Side-chain changes in a minibinder against a Tsi6 family immunity protein

The target is an immunity protein of the Tsi6 family from Weeksellaceae, possibly a single domain of it.

Target sequence: MNYKEVTTQKEYKNLLNELSVESKNFADKYPQVSIYKSIYNQINDIKNAISNNIRLSENEIYERYSIGAIAIKNFDCDQEIFGRKLQDVFGGLFEYWDMPEK

Starting binder sequence: MRRIRFLIEYIEFVIRALYAISPEEAERFYEEYEEAKRNGYSKEALEKLLDKILDIYFKIHEEKVSQ

Predicted structure:
């Protein structure tokens, strides 16, 4: 497995872009599976918060985004990279503004 | 097959997430989790607890998001 944990803002933004493409592809392929569209919408909402320089509080992150819980419920995150990415994009949002740019 | 260590981390994570949207339900599940801890963690008990917490979490979260 070649997936690496995110430690910089650049890497975090790349992860967001990867998940946006992957979730869109899954949503298009399986339109009856509602979690993929939910993931896609939440990933785009995170991208918008970052681009608008909106630093959410810890409680706001937990309240607004369910992607970490979606990952736990729907994927074996030990074995499935997509699920691991969802956990990391959620967890990384708590630290994003403190990460180095590169 | 999920490992017990990951099940513990997931339960604690989802309880914390549940506290943000329903402190009353989160406290109830926290007490259930502490009871399981005192009786020793069986993998099956932790899996069932995690499933119960997740079901309630998504029901509440979807209600809040639909506003």
């Amino acid at each position: 497995m070649n997936y690496k944990e995110v430690t910089t803002q650049k890497e975090y933004k790349n992860l967001l872009n990867e998940l946006s493409v992957e979730s869109k592809n899954f949503a298009d392929k399986y339109p009856q599976v509602s979690i993929y569209k939910s993931i896609y919408n939440q990933i785009n909402d995170i991208k918008n918060a970052i681009s608008n320089n909106i630093r959410l509080s810890e409680n706001e992150i937990y309240e607004r985004y369910s992607i970490g819980a979606i990952a736990i419920k729907n994927f074996d995150c030990d074995q499935e990279i997509f699920g691991r990415k969802l956990q990391d994009v959620f967890g990384g949002l708590f630290e994003y503004w403190d990460m180095p740019e590169k | 097959m999920r490992r017990i260590r990951f099940l513990i981390e997931y339960i604690e994570f989802v309880i914390r997430a549940l506290y943000a949207i329903s402190p009353e339900e989160a406290e109830r599940f926290y007490e259930e989790y502490e009871e399981a801890k005192r009786n020793g963690y069986s993998k099956e008990a932790l899996e069932k607890l995690l499933d119960k917490i997740l079901d309630i979490y998504f029901k509440i979260h979807e209600e809040k998001v639909s506003q």

All structures and shifts in binding described here are a computer model's predictions, and none is measured.

(1) The starting design is the first template, the running best against which a mutant is compared. Binder Arg16, which rests on target Tyr62, changes to Lys, and Tyr57, which lies against target Ser66 and Ala69, changes to Leu. Predicted affinity falls sharply, and the model cannot place the binder reliably. Both replacements probably offer less flat surface for packing, although their effects cannot be separated.

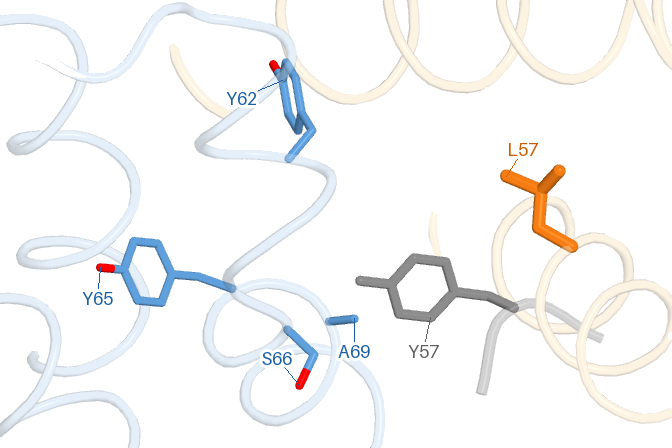
Tyr57 to Leu near target Tyr62, Tyr65, Ser66 and Ala69, with the old side chain in gray, the new one in orange and target residues in blue. Throughout, dashed lines are the polar contacts of just the one model drawn; the text goes by what most predictions agree on, which may be fewer bonds.

(2) The changes are Phe6 to His, Ala20 to Gln, Phe58 to Met and His61 to Thr. In the template, Phe6 meets target Asp78, Ala20 meets Tyr62, and Phe58 covers Ala69, Ile70 and Lys73. His61 touches target Ser66 and hydrogen-bonds to the Glu63 backbone. The predicted effect is strongly negative. No dependable pose emerges, perhaps because contacts are disturbed along both of the binder's interface helices.

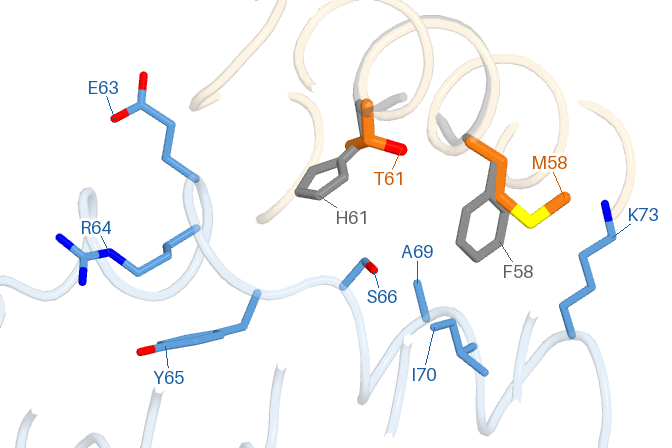
Phe58 to Met and His61 to Thr, overlaid on the template's pose, near target Glu63, Ser66, Ala69, Ile70 and Lys73.

(3) Phe13 changes to Tyr and Ala20 to Gln. Both touch target Tyr62, and Phe13 also reaches Gly68, Ala69, Ile72 and Phe90. The mutant comes out far behind in the prediction. The binder adopts another pose, in which Tyr13 retains only target Tyr62 and Gln20 has no stable partner. A hydroxyl may fit poorly in this largely nonpolar patch, but Gln20 could equally be responsible.

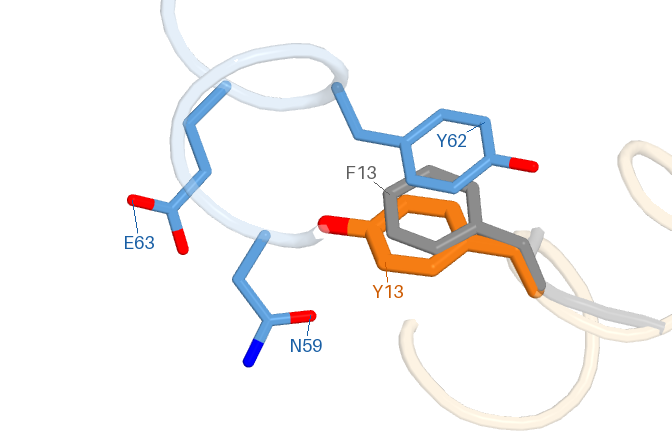
Phe13 to Tyr, with the template overlaid on the mutant's pose, near target Asn59, Tyr62 and Glu63.

(4) Phe13 to Ala is made alone, removing the ring that lies among target Tyr62, Gly68, Ala69, Ile72 and Phe90. Computed binding goes down steeply, and the binder's position becomes uncertain. This template appears to depend on the ring, whose space a methyl group cannot fill.

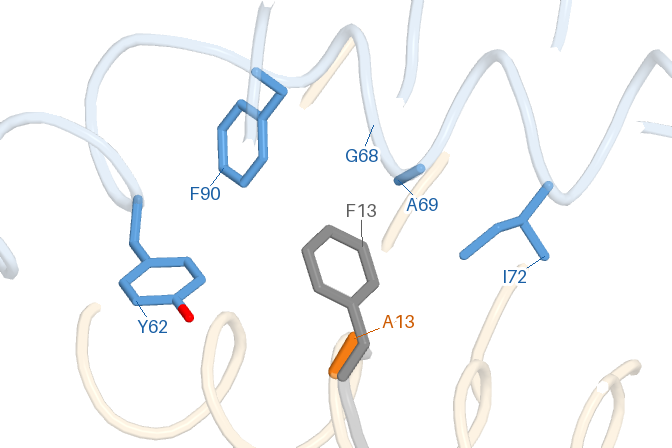
Phe13 to Ala, overlaid on the template's pose, near target Tyr62, Gly68, Ala69, Ile72 and Phe90.

(5) Phe6, beside target Asp78, changes to Leu, and Leu54, against target Lys73, changes to Ile. Predicted affinity is essentially unchanged, and the template stays. Leu6 only grazes Asp78, while Ile54 touches both Ile72 and Lys73 of the target. Either both changes are mild or a small loss offsets a small gain.

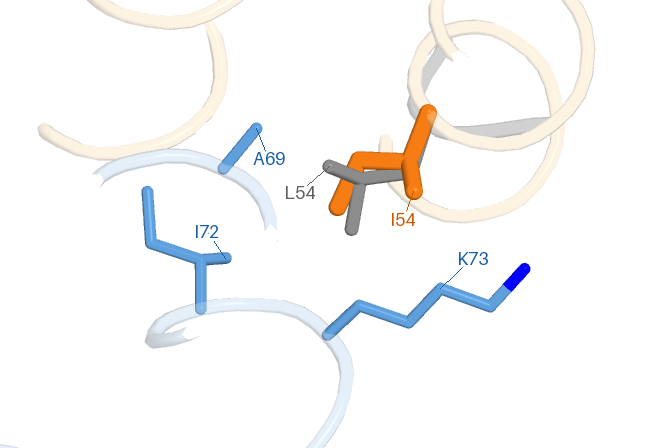
Leu54 to Ile near target Ala69, Ile72 and Lys73.

(6) This mutant combines Arg2 to Gln with Val14 to Gln. Arg2 hydrogen-bonds to the backbone of target Ile72, a residue that Val14 brushes. Predicted affinity falls a long way, with no reliable placement of the binder. The shorter Gln2 may miss the backbone, and Gln14 may bring a polar amide too close to a hydrophobic surface.

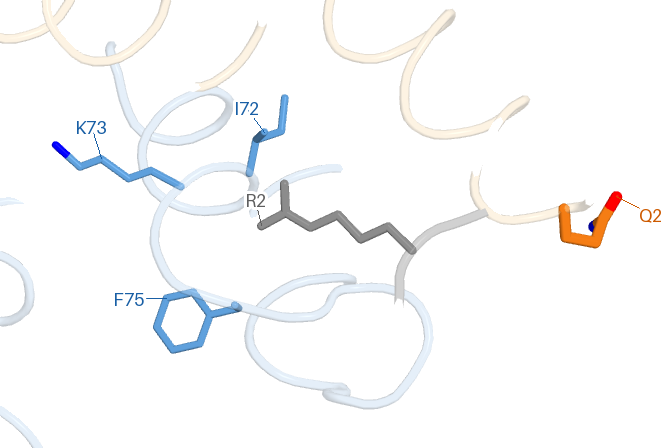
Arg2 to Gln, overlaid on the template's pose, near target Ile72, Lys73 and Phe75.

(7) Phe13 to Ala is paired with His61 to Phe. Phe13 occupies the patch around target Ile72 and Phe90, while His61 touches Ser66 and bonds to the Glu63 backbone. The prediction puts this mutant far behind, and its pose is unresolved. Ala13 alone gives a similar result, so the comparison shows only that Phe61 does not rescue it in this template.

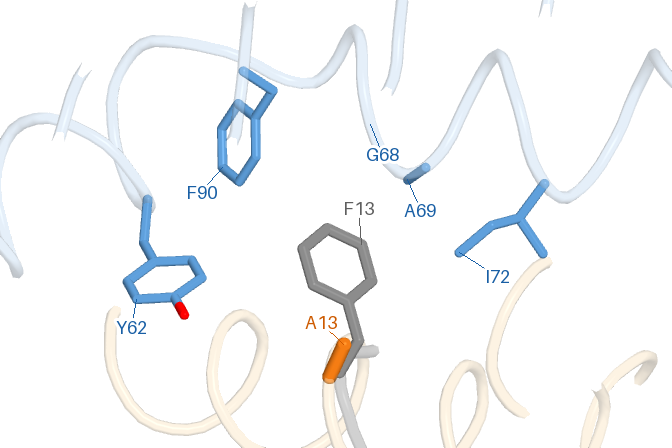
Phe13 to Ala, overlaid on the template's pose, beside target Tyr62, Gly68, Ala69, Ile72 and Phe90.

(8) Arg16, on target Tyr62, changes to His, and Phe58, over target Ala69, Ile70 and Lys73, changes to Asp. Computed binding goes far down, and the model finds no convincing arrangement. Although Asp could in principle pair with Lys73, it replaces a broad nonpolar face with a small charged group, a likely cost. His16 may also contribute.

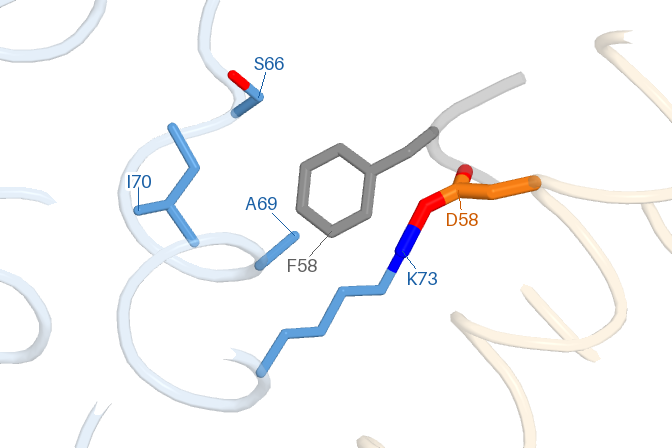
Phe58 to Asp near target Ser66, Ala69, Ile70 and Lys73.

(9) The changes are Arg2 to Lys, Phe6 to Ile, Ile21 to Lys and Asp55 to Asn. The original residues respectively bond to the target's Ile72 backbone, touch Asp78, rest on Glu63 and form a salt bridge with Lys73. The predicted effect is heavily negative, leaving the pose in doubt. Neutral Asn55 cannot keep the salt bridge, which is one plausible cause among several.

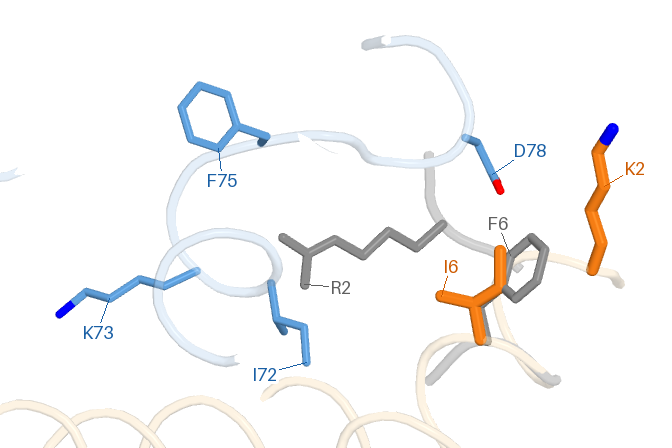
Arg2 to Lys and Phe6 to Ile, overlaid on the template's pose, near target Ile72, Lys73, Phe75 and Asp78.

(10) Tyr10, which touches target Ile72, changes to Asp, and Ala20, which touches target Tyr62, changes to Val. Predicted affinity rises, and this mutant becomes the template. Asp10 still meets Ile72, while Val20 spans target Asn59, Tyr62 and Glu63. Valine's extra methyl groups plausibly fill spare room there, but neither change is tested alone.

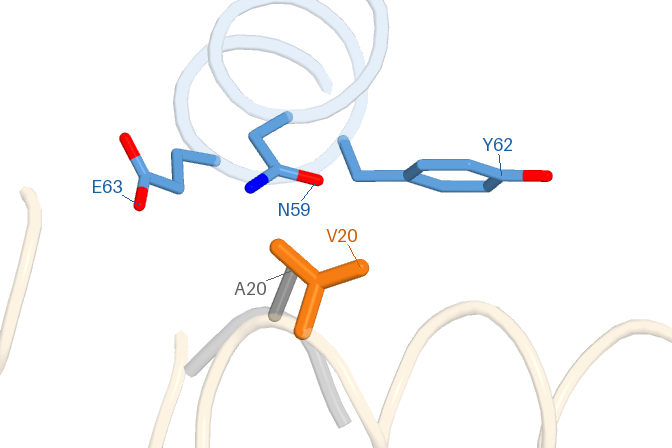
Ala20 to Val near target Asn59, Tyr62 and Glu63.

(11) Phe6, whose ring lies against target Asp78, changes to Arg. The predicted effect is positive, and Arg6 is carried forward. It forms a salt bridge with Asp78 and a hydrogen bond to target Gln87. A positive charge probably complements this acidic loop residue better than a nonpolar ring does, and here the gain belongs to a single change.

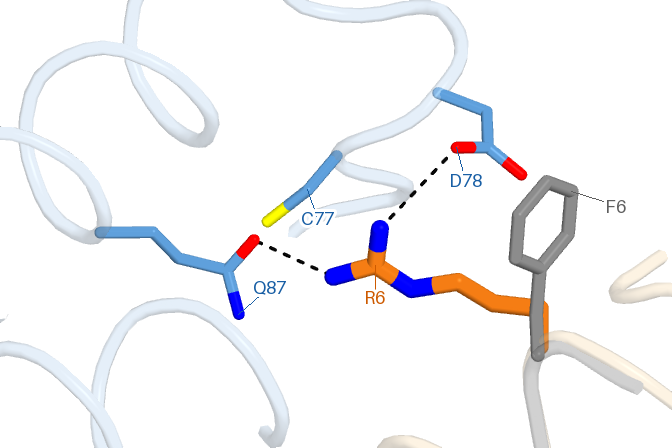
Phe6 to Arg near target Cys77, Asp78 and Gln87.

(12) Ile21, in contact with target Glu63, changes to Leu. The mutant comes out about level in the prediction and is not retained. Leu21 keeps the contact, and binder Arg16 gains a hydrogen bond to target Tyr62 without evident benefit. The two isomers seem to serve equally well.

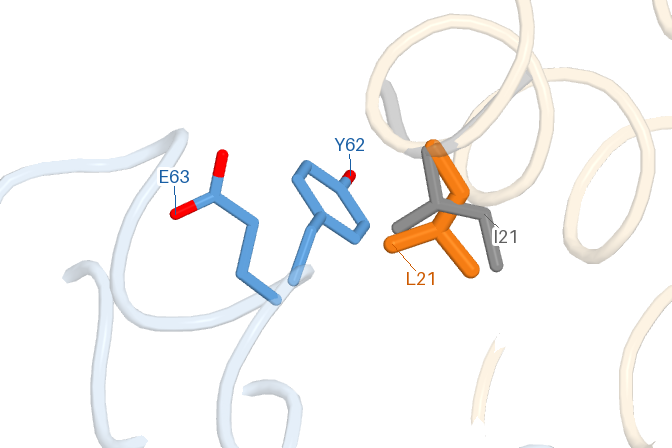
Ile21 to Leu near target Tyr62 and Glu63.

(13) The changes are Asp10 to Asn, Phe13 to Ala, His61 to Phe and Lys64 to Arg. In this template, Asp10 touches target Ile72, and Phe13 meets Gly68, Ile72 and Phe90. His61 contacts target Ser66 and the Glu63 backbone, while Lys64 has no lasting partner. Computed binding goes up, and the whole set enters the template. Asn10 stays on Ile72, which Ala13 only skims. Phe61 lies along target Arg64, Tyr65 and Ser66, and binder Arg64 forms a salt bridge with target Glu63. Ala13 and Phe61 also appear in mutant 7, so their effect evidently depends on context. Support from Arg6, Val20 and the new salt bridge may make the ring at position 13 dispensable.

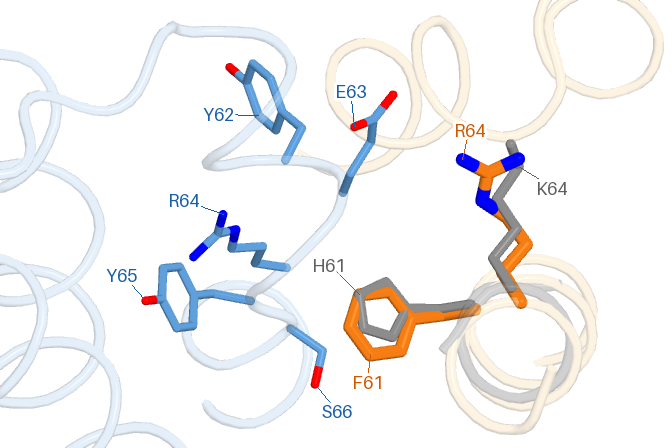
His61 to Phe and Lys64 to Arg near target Tyr62, Glu63, Arg64, Tyr65 and Ser66.

(14) This mutant carries Asn10 to Gln, Ala13 to Ser, Leu54 to Ile and Phe61 to Leu. Asn10, Leu54 and, lightly, Ala13 touch target Ile72. Leu54 also meets Lys73, and Phe61 covers target Arg64 through Ser66. Predicted affinity falls substantially. Leu61 hardly reaches Ser66, Ser13 only brushes target Tyr62 and Phe90, and binder Ile21 leaves Glu63. Yet Ile54 adds target Ala69, Gln10 and Arg6 hydrogen-bond to target Gln87, and binder Arg3 pairs with Asp76 and Asp78. Lost packing near target Glu63 and Ser66 may outweigh these additions.

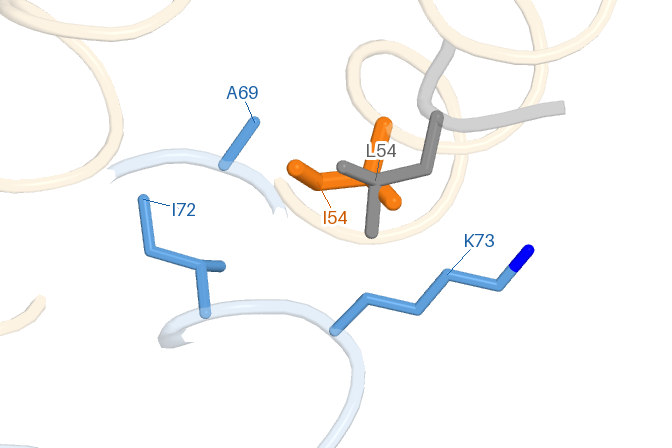
Leu54 to Ile beside target Ala69, Ile72 and Lys73.

(15) The binder changes are Arg6 to Phe, Val20 to Ile, Phe58 to Tyr and Arg64 to Ser. The arginines pair with target Asp78 and Glu63, respectively. Val20 touches target Asn59, Tyr62 and Glu63, and Phe58 covers Ala69, Ile70 and Lys73. The mutant lands well behind in the prediction, without a trustworthy pose. Removing the arginines' salt bridges is a likely cause, consistent with mutant 11, although the larger Ile20 and Tyr58 may also crowd their sites.

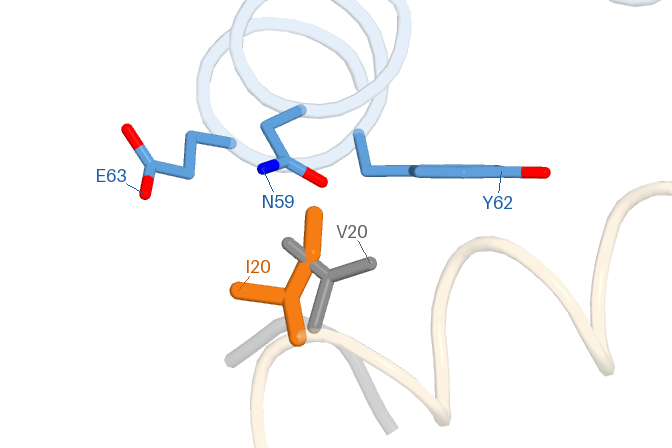
Val20 to Ile near target Asn59, Tyr62 and Glu63.

(16) Tyr57, lying against target Ser66 and Ala69, changes to Val. Computed binding goes down markedly. Val57 makes only a glancing contact with Ala69, which binder Leu54 now touches. Phe61 shifts from target Arg64 toward Glu63, and binder Arg64 loses its salt bridge. The ring therefore seems both to cover the target helix and to hold neighboring contacts in place.

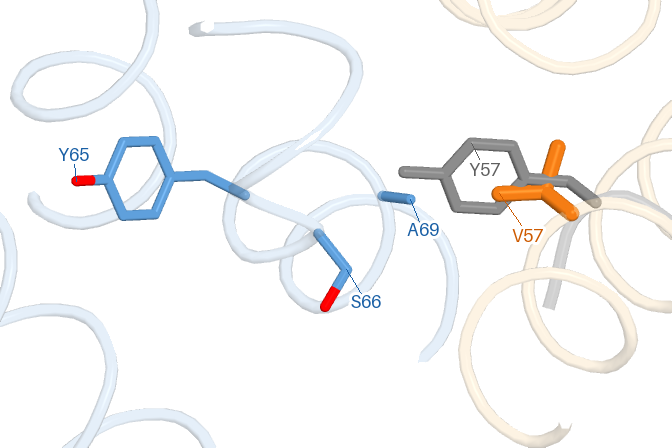
Tyr57 to Val near target Tyr65, Ser66 and Ala69.

(17) Binder Val65, which just reaches target Glu63, changes to Gln. The predicted effect is neutral, and the template stays. Gln65 hydrogen-bonds to the Glu63 backbone, but a bond so near the binder's end may do little more than replace one with water.

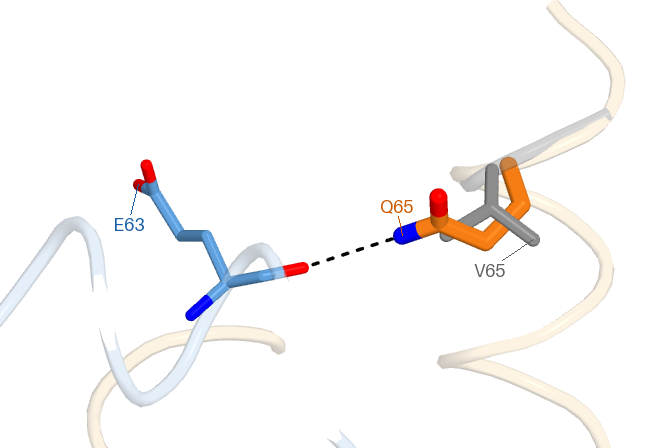
Val65 to Gln near target Glu63.

The best design overall is mutant 13, which comes out far ahead of the starting design in the prediction and has a confidently modelled interface. It differs from the start at Arg6, Asn10, Ala13, Val20, Phe61 and Arg64.

Final binder sequence: MRRIRRLIENIEAVIRALYVISPEEAERFYEEYEEAKRNGYSKEALEKLLDKILDIYFKIFEERVSQ

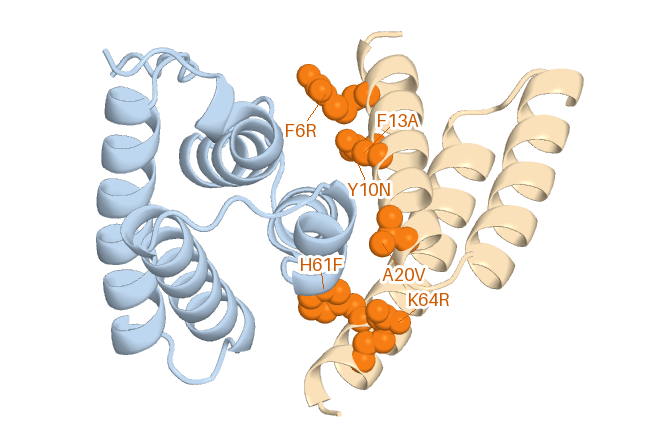
The whole final complex, with the target in pale blue, the binder in pale orange and side chains that differ from the start as orange spheres.

The predictions favor a binder that packs its first and third helices over the target's surface from Tyr62 to Lys73, with complementary charges around that area. Tyr57 against target Ser66 and Ala69, and Arg6 opposite target Asp78, have the most direct support from single changes. Evidence from combined changes also favors aromatic rings at binder positions 58 and 61, a compact hydrophobic residue at 20, and Arg at 64 facing target Glu63. The final model additionally keeps Asp55 paired with target Lys73, Arg16 and Ala17 on Tyr62, and Asn10, Val14, Leu50 and Leu54 around Ile72. Position 21 accepts Ile or Leu.

The predictions argue against shrinking Tyr57 and, less directly, against removing the salt bridges or placing Gln at 14 or 20 or Asp at 58. Phe13 is needed in the starting context, and Ala is tolerated there only alongside other changes. Extra hydrogen bonds at the margins do not by themselves raise predicted affinity, and they appear to be a poor trade for lost packing.